The target, a TNase-like domain-containing protein from Bacteria candidate phyla: MALAGRASALLLPLALGLDVPPALAARLEGTVVRVVDGDTIHVKVGERVEKVRYIGVNTPEVHHPTKGEEPGGREAACVNRDLVAGRQVRLELDAQTHDRYGRVLAYVWVDGAMINAELVRLGYAQVMTIPPNVRHQALFLRLQREARAAERGLWGRAPALTEGRACK

The starting design, a 77-residue minibinder: MYEYISNKKYLEIIKKFKEGEPGNENFTIELFGKEYDVTFFKNGSYKIKEKDSDKVYDGIVFKWDPKKKKFLVELPE

Computed backbone of the complex, before any changes:
Amino acid sequence: MALAGRASALLLPLALGLDVPPALAARLEGTVVRVVDGDTIHVKVGERVEKVRYIGVNTPEVHHPTKGEEPGGREAACVNRDLVAGRQVRLELDAQTHDRYGRVLAYVWVDGAMINAELVRLGYAQVMTIPPNVRHQALFLRLQREARAAERGLWGRAPALTEGRACK
Amino acid sequence: MYEYISNKKYLEIIKKFKEGEPGNENFTIELFGKEYDVTFFKNGSYKIKEKDSDKVYDGIVFKWDPKKKKFLVELPE
């Protein structure tokens, strides 16, 4: 006699990392161990180091080929470093959790402040949208308009980056 | 191929992506003078297929252009 009691596997853990639905914000925590540029960091999560790309924003590239870096890239990287270097962060995921390079796509939080948003608000990042990761796009658009109107960061007069005074 | 779109058109397209459901409905967007069918899959990915063509794209990128004050839309290979 097979009575259908309550034989459900209800004791499974509630928070399964890879099983988190795209509509729910999955959260990871870790310590920033490297700042690559204005929109990319490395975060130690447990025993692993994750490469993290900020969702919804873009900053000028910071590379040193023989021809130099994009204007404002050093400033954006410097501001990002001031905001996150060595800090504990929370990583809020959106619908797509990784890009084709294996980087974690995240909204990055330090002490209740979203760094993606702060970079836009300060005028060091521009909105760049890649669906399906669109949770905070209205916020970023508003912050970009405000930063442009206030001529903050890279929206203002170009600083003399050749003087070596980026972000300071 | 690149196209500049208004903020209004950008918001309309993003709304459709926010409302999209895996494994259910396609929606259509208009870019480059053509129609594209967007299909969501249960694994969270999507495909963009150009109507009347075999061309399929795995993603779409919207970049703000400060000089144009518009979004540049890109369908990467």

The site on the target comprised a short strand (Val127 to Thr129), a largely nonpolar loop (Ile130 to Arg135), and a helix bearing Leu141, Arg145 and Arg148. The binder's fifth strand paired with the target strand through the backbones of Phe62 and Trp64, while its first helix lay against the loop and helix.

All structures and binding outcomes here came from computation rather than experiment. Each variant was made from, and compared with, the best design so far, called the reference.

## Variant 1: V61M

In predicted binding, the V61M variant underperformed the reference. Val61, on the binder's fifth strand, had rested against target Met128 and Ile130. Methionine is longer and less inclined to form strands, which may have unsettled the pairing, but the variant could not be placed reliably on the target.

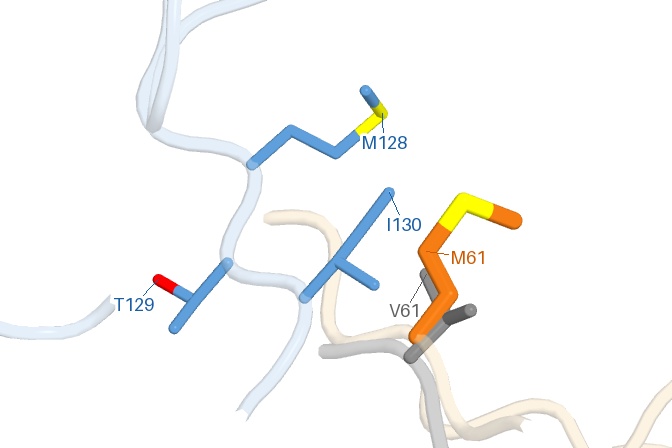
V61M, with the old side chain in gray, the new one in orange, and target Met128, Thr129 and Ile130 in blue. These views use one predicted model apiece and draw its polar contacts as dashes; the text counts only contacts that most of the models share.

## Variant 2: F17Y

The expectation for F17Y was much weaker binding. Phe17, on the binder's first helix, had touched target Pro131, and no dependable complex emerged with tyrosine. The added hydroxyl was perhaps crowded, or buried without a partner.

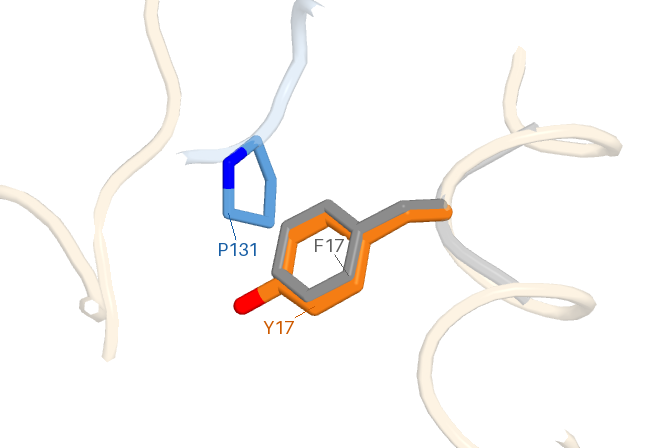
F17Y laid onto the reference pose, beside target Pro131.

## Variant 3: F62S and F71R

Together, F62S and F71R were predicted to reduce affinity sharply. Binder Phe62 had covered target Thr129 and Pro131, and Phe71, on the sixth strand, had met target Val127 and Leu141. The variant found no convincing placement. A small polar residue and a charged one probably replaced these rings poorly, though their effects could not be separated.

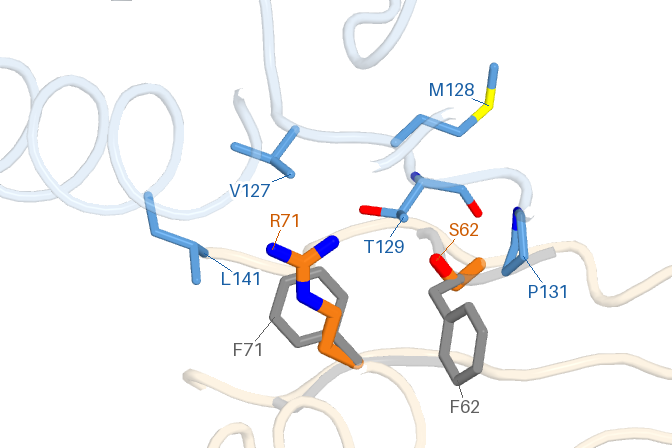
F62S and F71R laid onto the reference pose, with target Val127, Thr129, Pro131 and Leu141.

## Variant 4: K18Y and P66N

K18Y with P66N left the binder, as modelled, far less able to bind. Its helical Lys18 had touched target Val134, and its loop residue Pro66 had leaned on target Trp155. The new arrangement was uncertain; either a bulky tyrosine or a loosened loop could have been responsible.

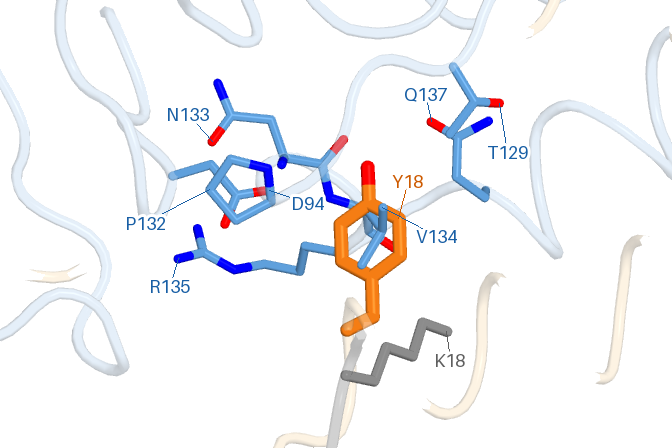
K18Y laid onto the reference pose, near target Val134, Arg135 and Gln137.

## Variant 5: I14V and Y36F

When I14V and Y36F were made, predicted binding went up, and both were carried forward. On the binder's helix, Val14 touched target Val134 as isoleucine had. Position 36, on the third strand, had no lasting target contact in either form. Elsewhere, binder Asn7 now met target Leu141, and the backbone of binder Trp64 hydrogen-bonded to target Gln126. This suggested a subtle reseating that could not be assigned to either edit alone.

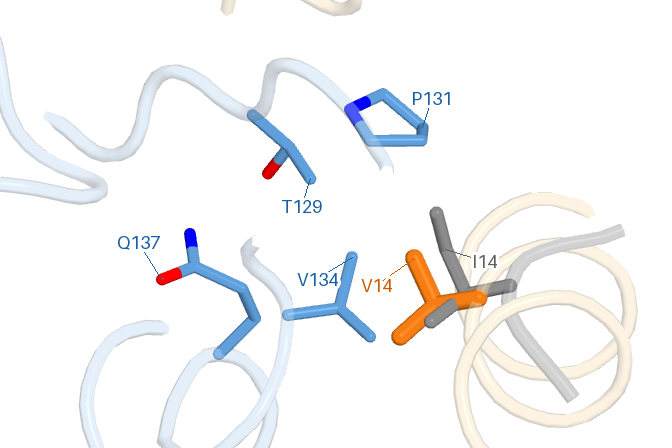
I14V among target Thr129, Pro131, Val134 and Gln137.

## Variant 6: E25S

For the E25S variant, computed affinity declined steeply. Glu25, on the binder's second strand, had made no persistent contact with the target, yet serine left the complex poorly defined. The contacts did not explain this.

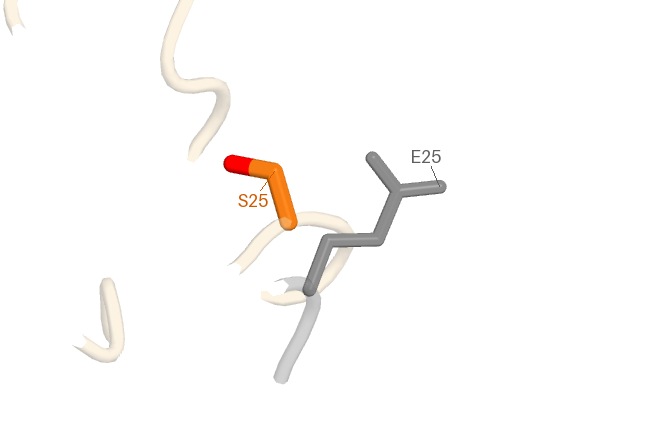
E25S laid onto the reference pose, with no target residue near enough to draw.

## Variant 7: K63Y

The K63Y variant's modelled binding fell far short of the reference. Lys63, in the binder's pairing strand, had lain against target Met128. A flexible chain may have suited that methionine better than a rigid ring, although no trustworthy pose was available to show it.

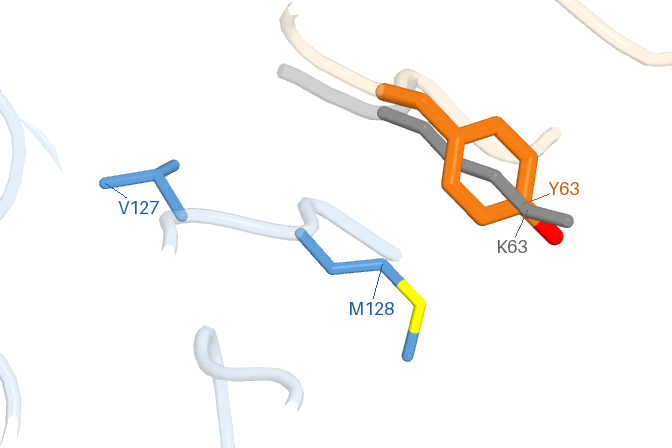
K63Y beside target Val127 and Met128.

## Variant 8: K69E

K69E was expected to strengthen binding, and it joined the reference. Lys69, on the binder's sixth strand, had held a positive charge close to target Arg148. Glutamate formed a salt bridge with that arginine, apparently turning repulsion into attraction.

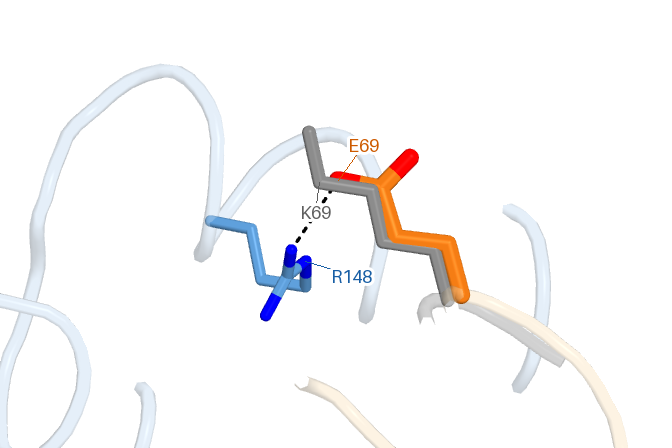
K69E beside target Arg148.

## Variant 9: T28I

T28I was predicted to preserve affinity and was not retained. Neither threonine nor isoleucine at this position on the binder's second strand engaged the target consistently, in keeping with a neutral result.

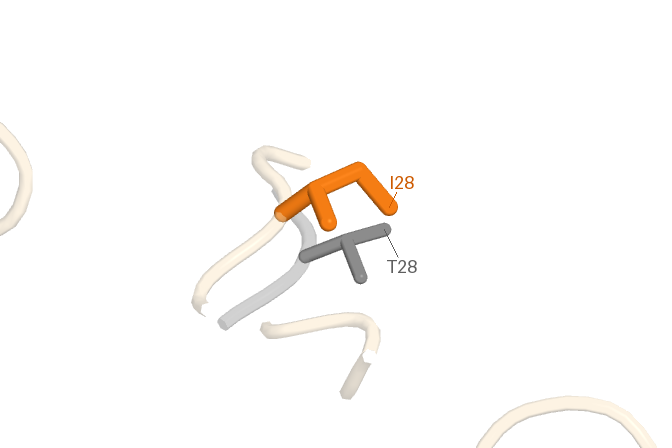
T28I, with no target residue near enough to draw.

## Variant 10: I60D

I60D was computed to leave the binder much less able to bind. Ile60, in a binder loop, had joined Phe17, Tyr46 and Phe62 around target Pro131. Aspartate gave no reliable complex, plausibly because a carboxylate is costly to strip of water in such nonpolar surroundings.

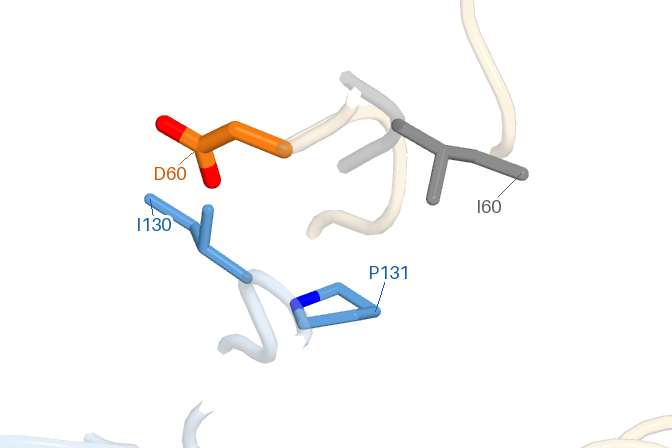
I60D laid onto the reference pose, with target Ile130 and Pro131.

## Variant 11: N7E

With N7E in the binder, predicted binding rose, and the edit was kept. Asn7, on the first helix, had touched target Leu141. Glutamate maintained that contact and added a salt bridge to target Arg145, so its longer, charged side chain seemed to serve both neighbours.

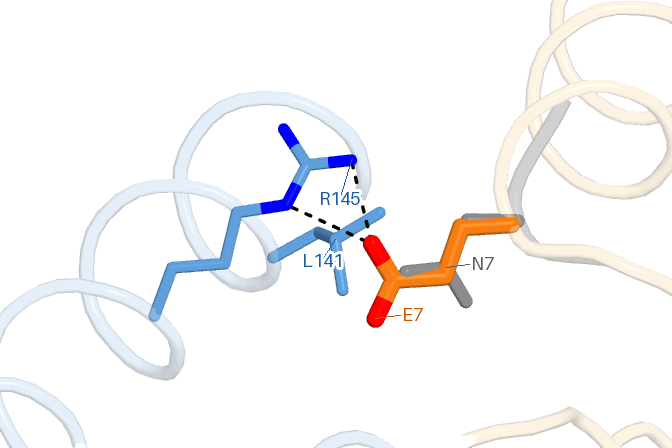
N7E with target Leu141 and Arg145.

## Variant 12: K18A

For the K18A variant, modelled affinity held steady, and the reference stayed unchanged. Binder Lys18 had lain against target Val134 and Arg135 and hydrogen-bonded to the latter's backbone. Alanine only grazed Val134, implying that the lysine's contacts brought little net benefit.

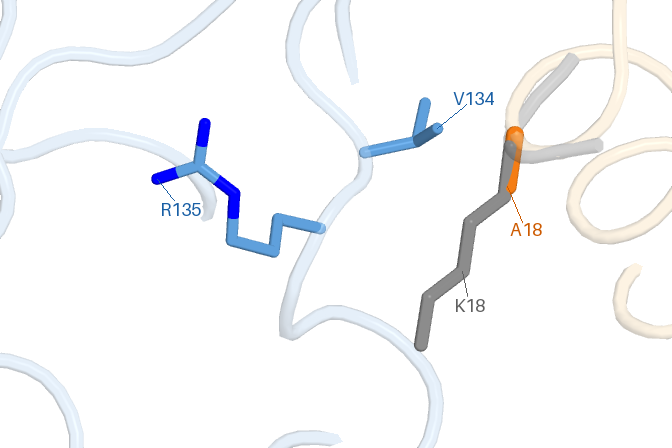
K18A with target Val134 and Arg135.

## Variant 13: F17I and F71I

The variant combining F17I and F71I trailed the reference in predicted binding. Binder Ile17 still met target Pro131 and Val134 and added Pro132, whereas Ile71 lost the ring's hold on target Val127 and Leu141. Target Pro131 also gained a contact with binder Phe40 but lost its backbone hydrogen bond to binder Tyr46. Shorter reach at position 71 and rearrangement around the proline were both plausible causes.

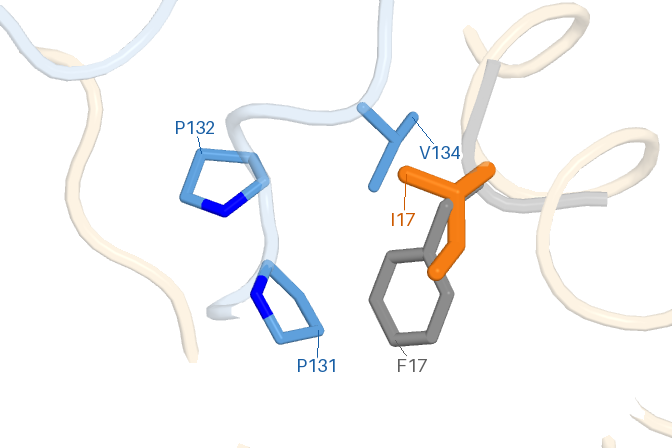
F17I against target Pro131, Pro132 and Val134.

## Variant 14: Y10T and W64T

The prediction for Y10T with W64T was weaker binding. Tyr10, on the binder's helix, had hydrogen-bonded to target Thr129 and pressed against it and Leu141; threonine merely brushed target Gln137. Binder Thr64 kept the strand pairing with target Val127 and hydrogen-bonded to target Gln144, but the backbone bond to Gln126 disappeared. Other contacts shifted both ways, and binder Glu69 lost its salt bridge. The new contacts apparently could not make up for two large aromatic side chains.

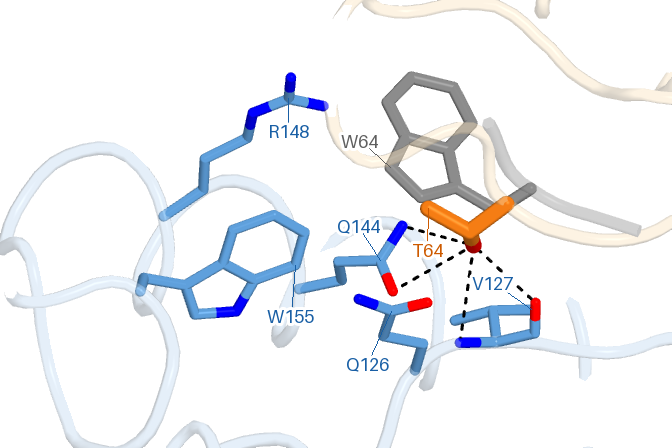
W64T among target Gln126, Val127, Gln144, Arg148 and Trp155.

## Variant 15: F71Y

F71Y was predicted to reduce affinity greatly. Binder Tyr71 kept contact with target Leu141 but lost Val127. On the binder's helix, Glu7 and Leu11 parted from Leu141, and Leu11 also from target Ala138, despite gains elsewhere at target Gln137 and Met128. Accommodating the hydroxyl may have displaced this hydrophobic cluster.

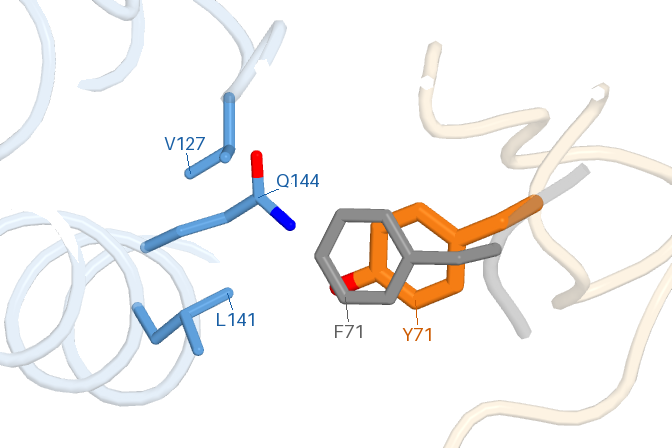
F71Y with target Val127, Leu141 and Gln144.

## Variant 16: E7P and L11S

E7P with L11S left the binder, by prediction, far less able to bind. Glu7 had engaged target Leu141 and Arg145, and Leu11 had covered target Ala138 and Leu141; neither replacement maintained a target contact. Binder Phe17, Lys18 and Trp64 also lost contacts, although Tyr10 and Val14 reached target Gln137. Lost charge, lost nonpolar surface and distortion of the helix by proline could all have contributed.

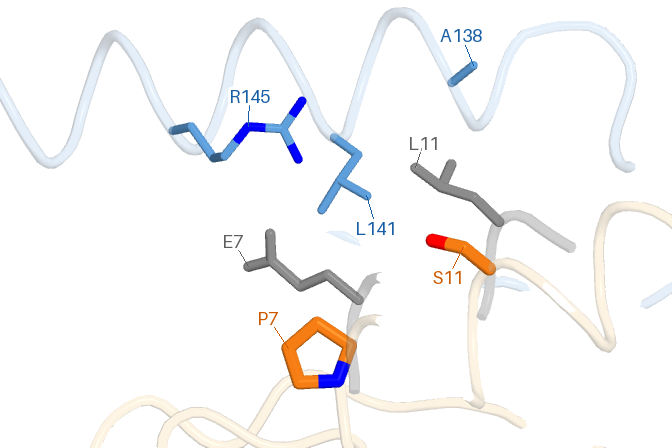
E7P and L11S with target Ala138, Leu141 and Arg145.

## Variant 17: V14I

When V14I restored the original residue, computed binding stayed about level, and the reference kept valine. Both side chains touched target Val134, and isoleucine also reached target Gln137. This hinted that the earlier joint gain owed something to Y36F, though that edit was never tested alone and the background had since changed.

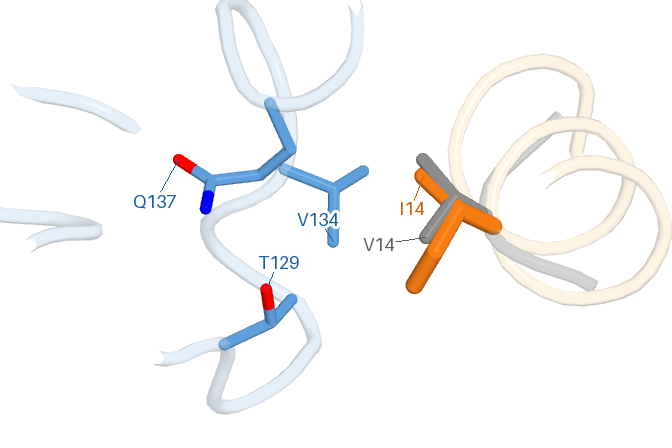
V14I with target Thr129, Val134 and Gln137.

## What the target favored

The best design carried N7E, I14V, Y36F and K69E. Its interface was modelled with confidence, and its predicted binding was far better than at the start.

Its sequence: MYEYISEKKYLEIVKKFKEGEPGNENFTIELFGKEFDVTFFKNGSYKIKEKDSDKVYDGIVFKWDPKKEKFLVELPE

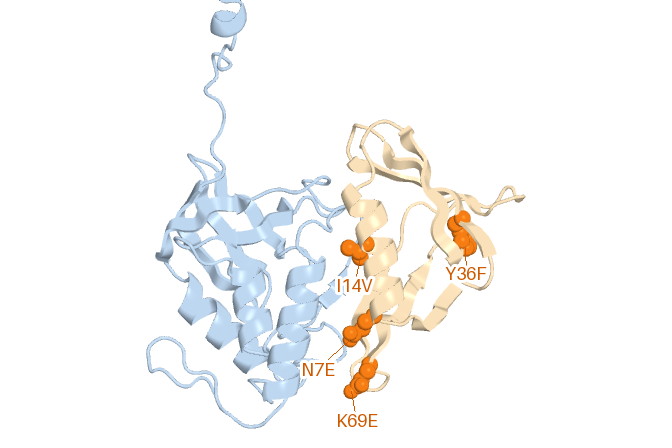
The final complex, with the target in pale blue, the binder in pale orange, and side chains that differ from the start as orange spheres.

The predictions favored a paired strand flanked by nonpolar packing. Binder Phe62 and Trp64 supplied the backbone bonds, with valine preferred over methionine at 61 and lysine over tyrosine at 63. Binder Phe17, Tyr46, Ile60 and Phe62 surrounded target Pro131, while binder Tyr10, Leu11 and Phe71 covered target Leu141. Glutamates at binder positions 7 and 69 complemented target Arg145 and Arg148, and each improved predicted binding on its own.

There was latitude for valine or isoleucine at binder position 14, alanine at 18 and isoleucine at 28. The predictions argued against adding a hydroxyl to Phe17 or Phe71, placing an acid at 60, or trading the large packing residues for small polar ones. They also disfavored serine at 25, so even positions without a steady target contact called for care.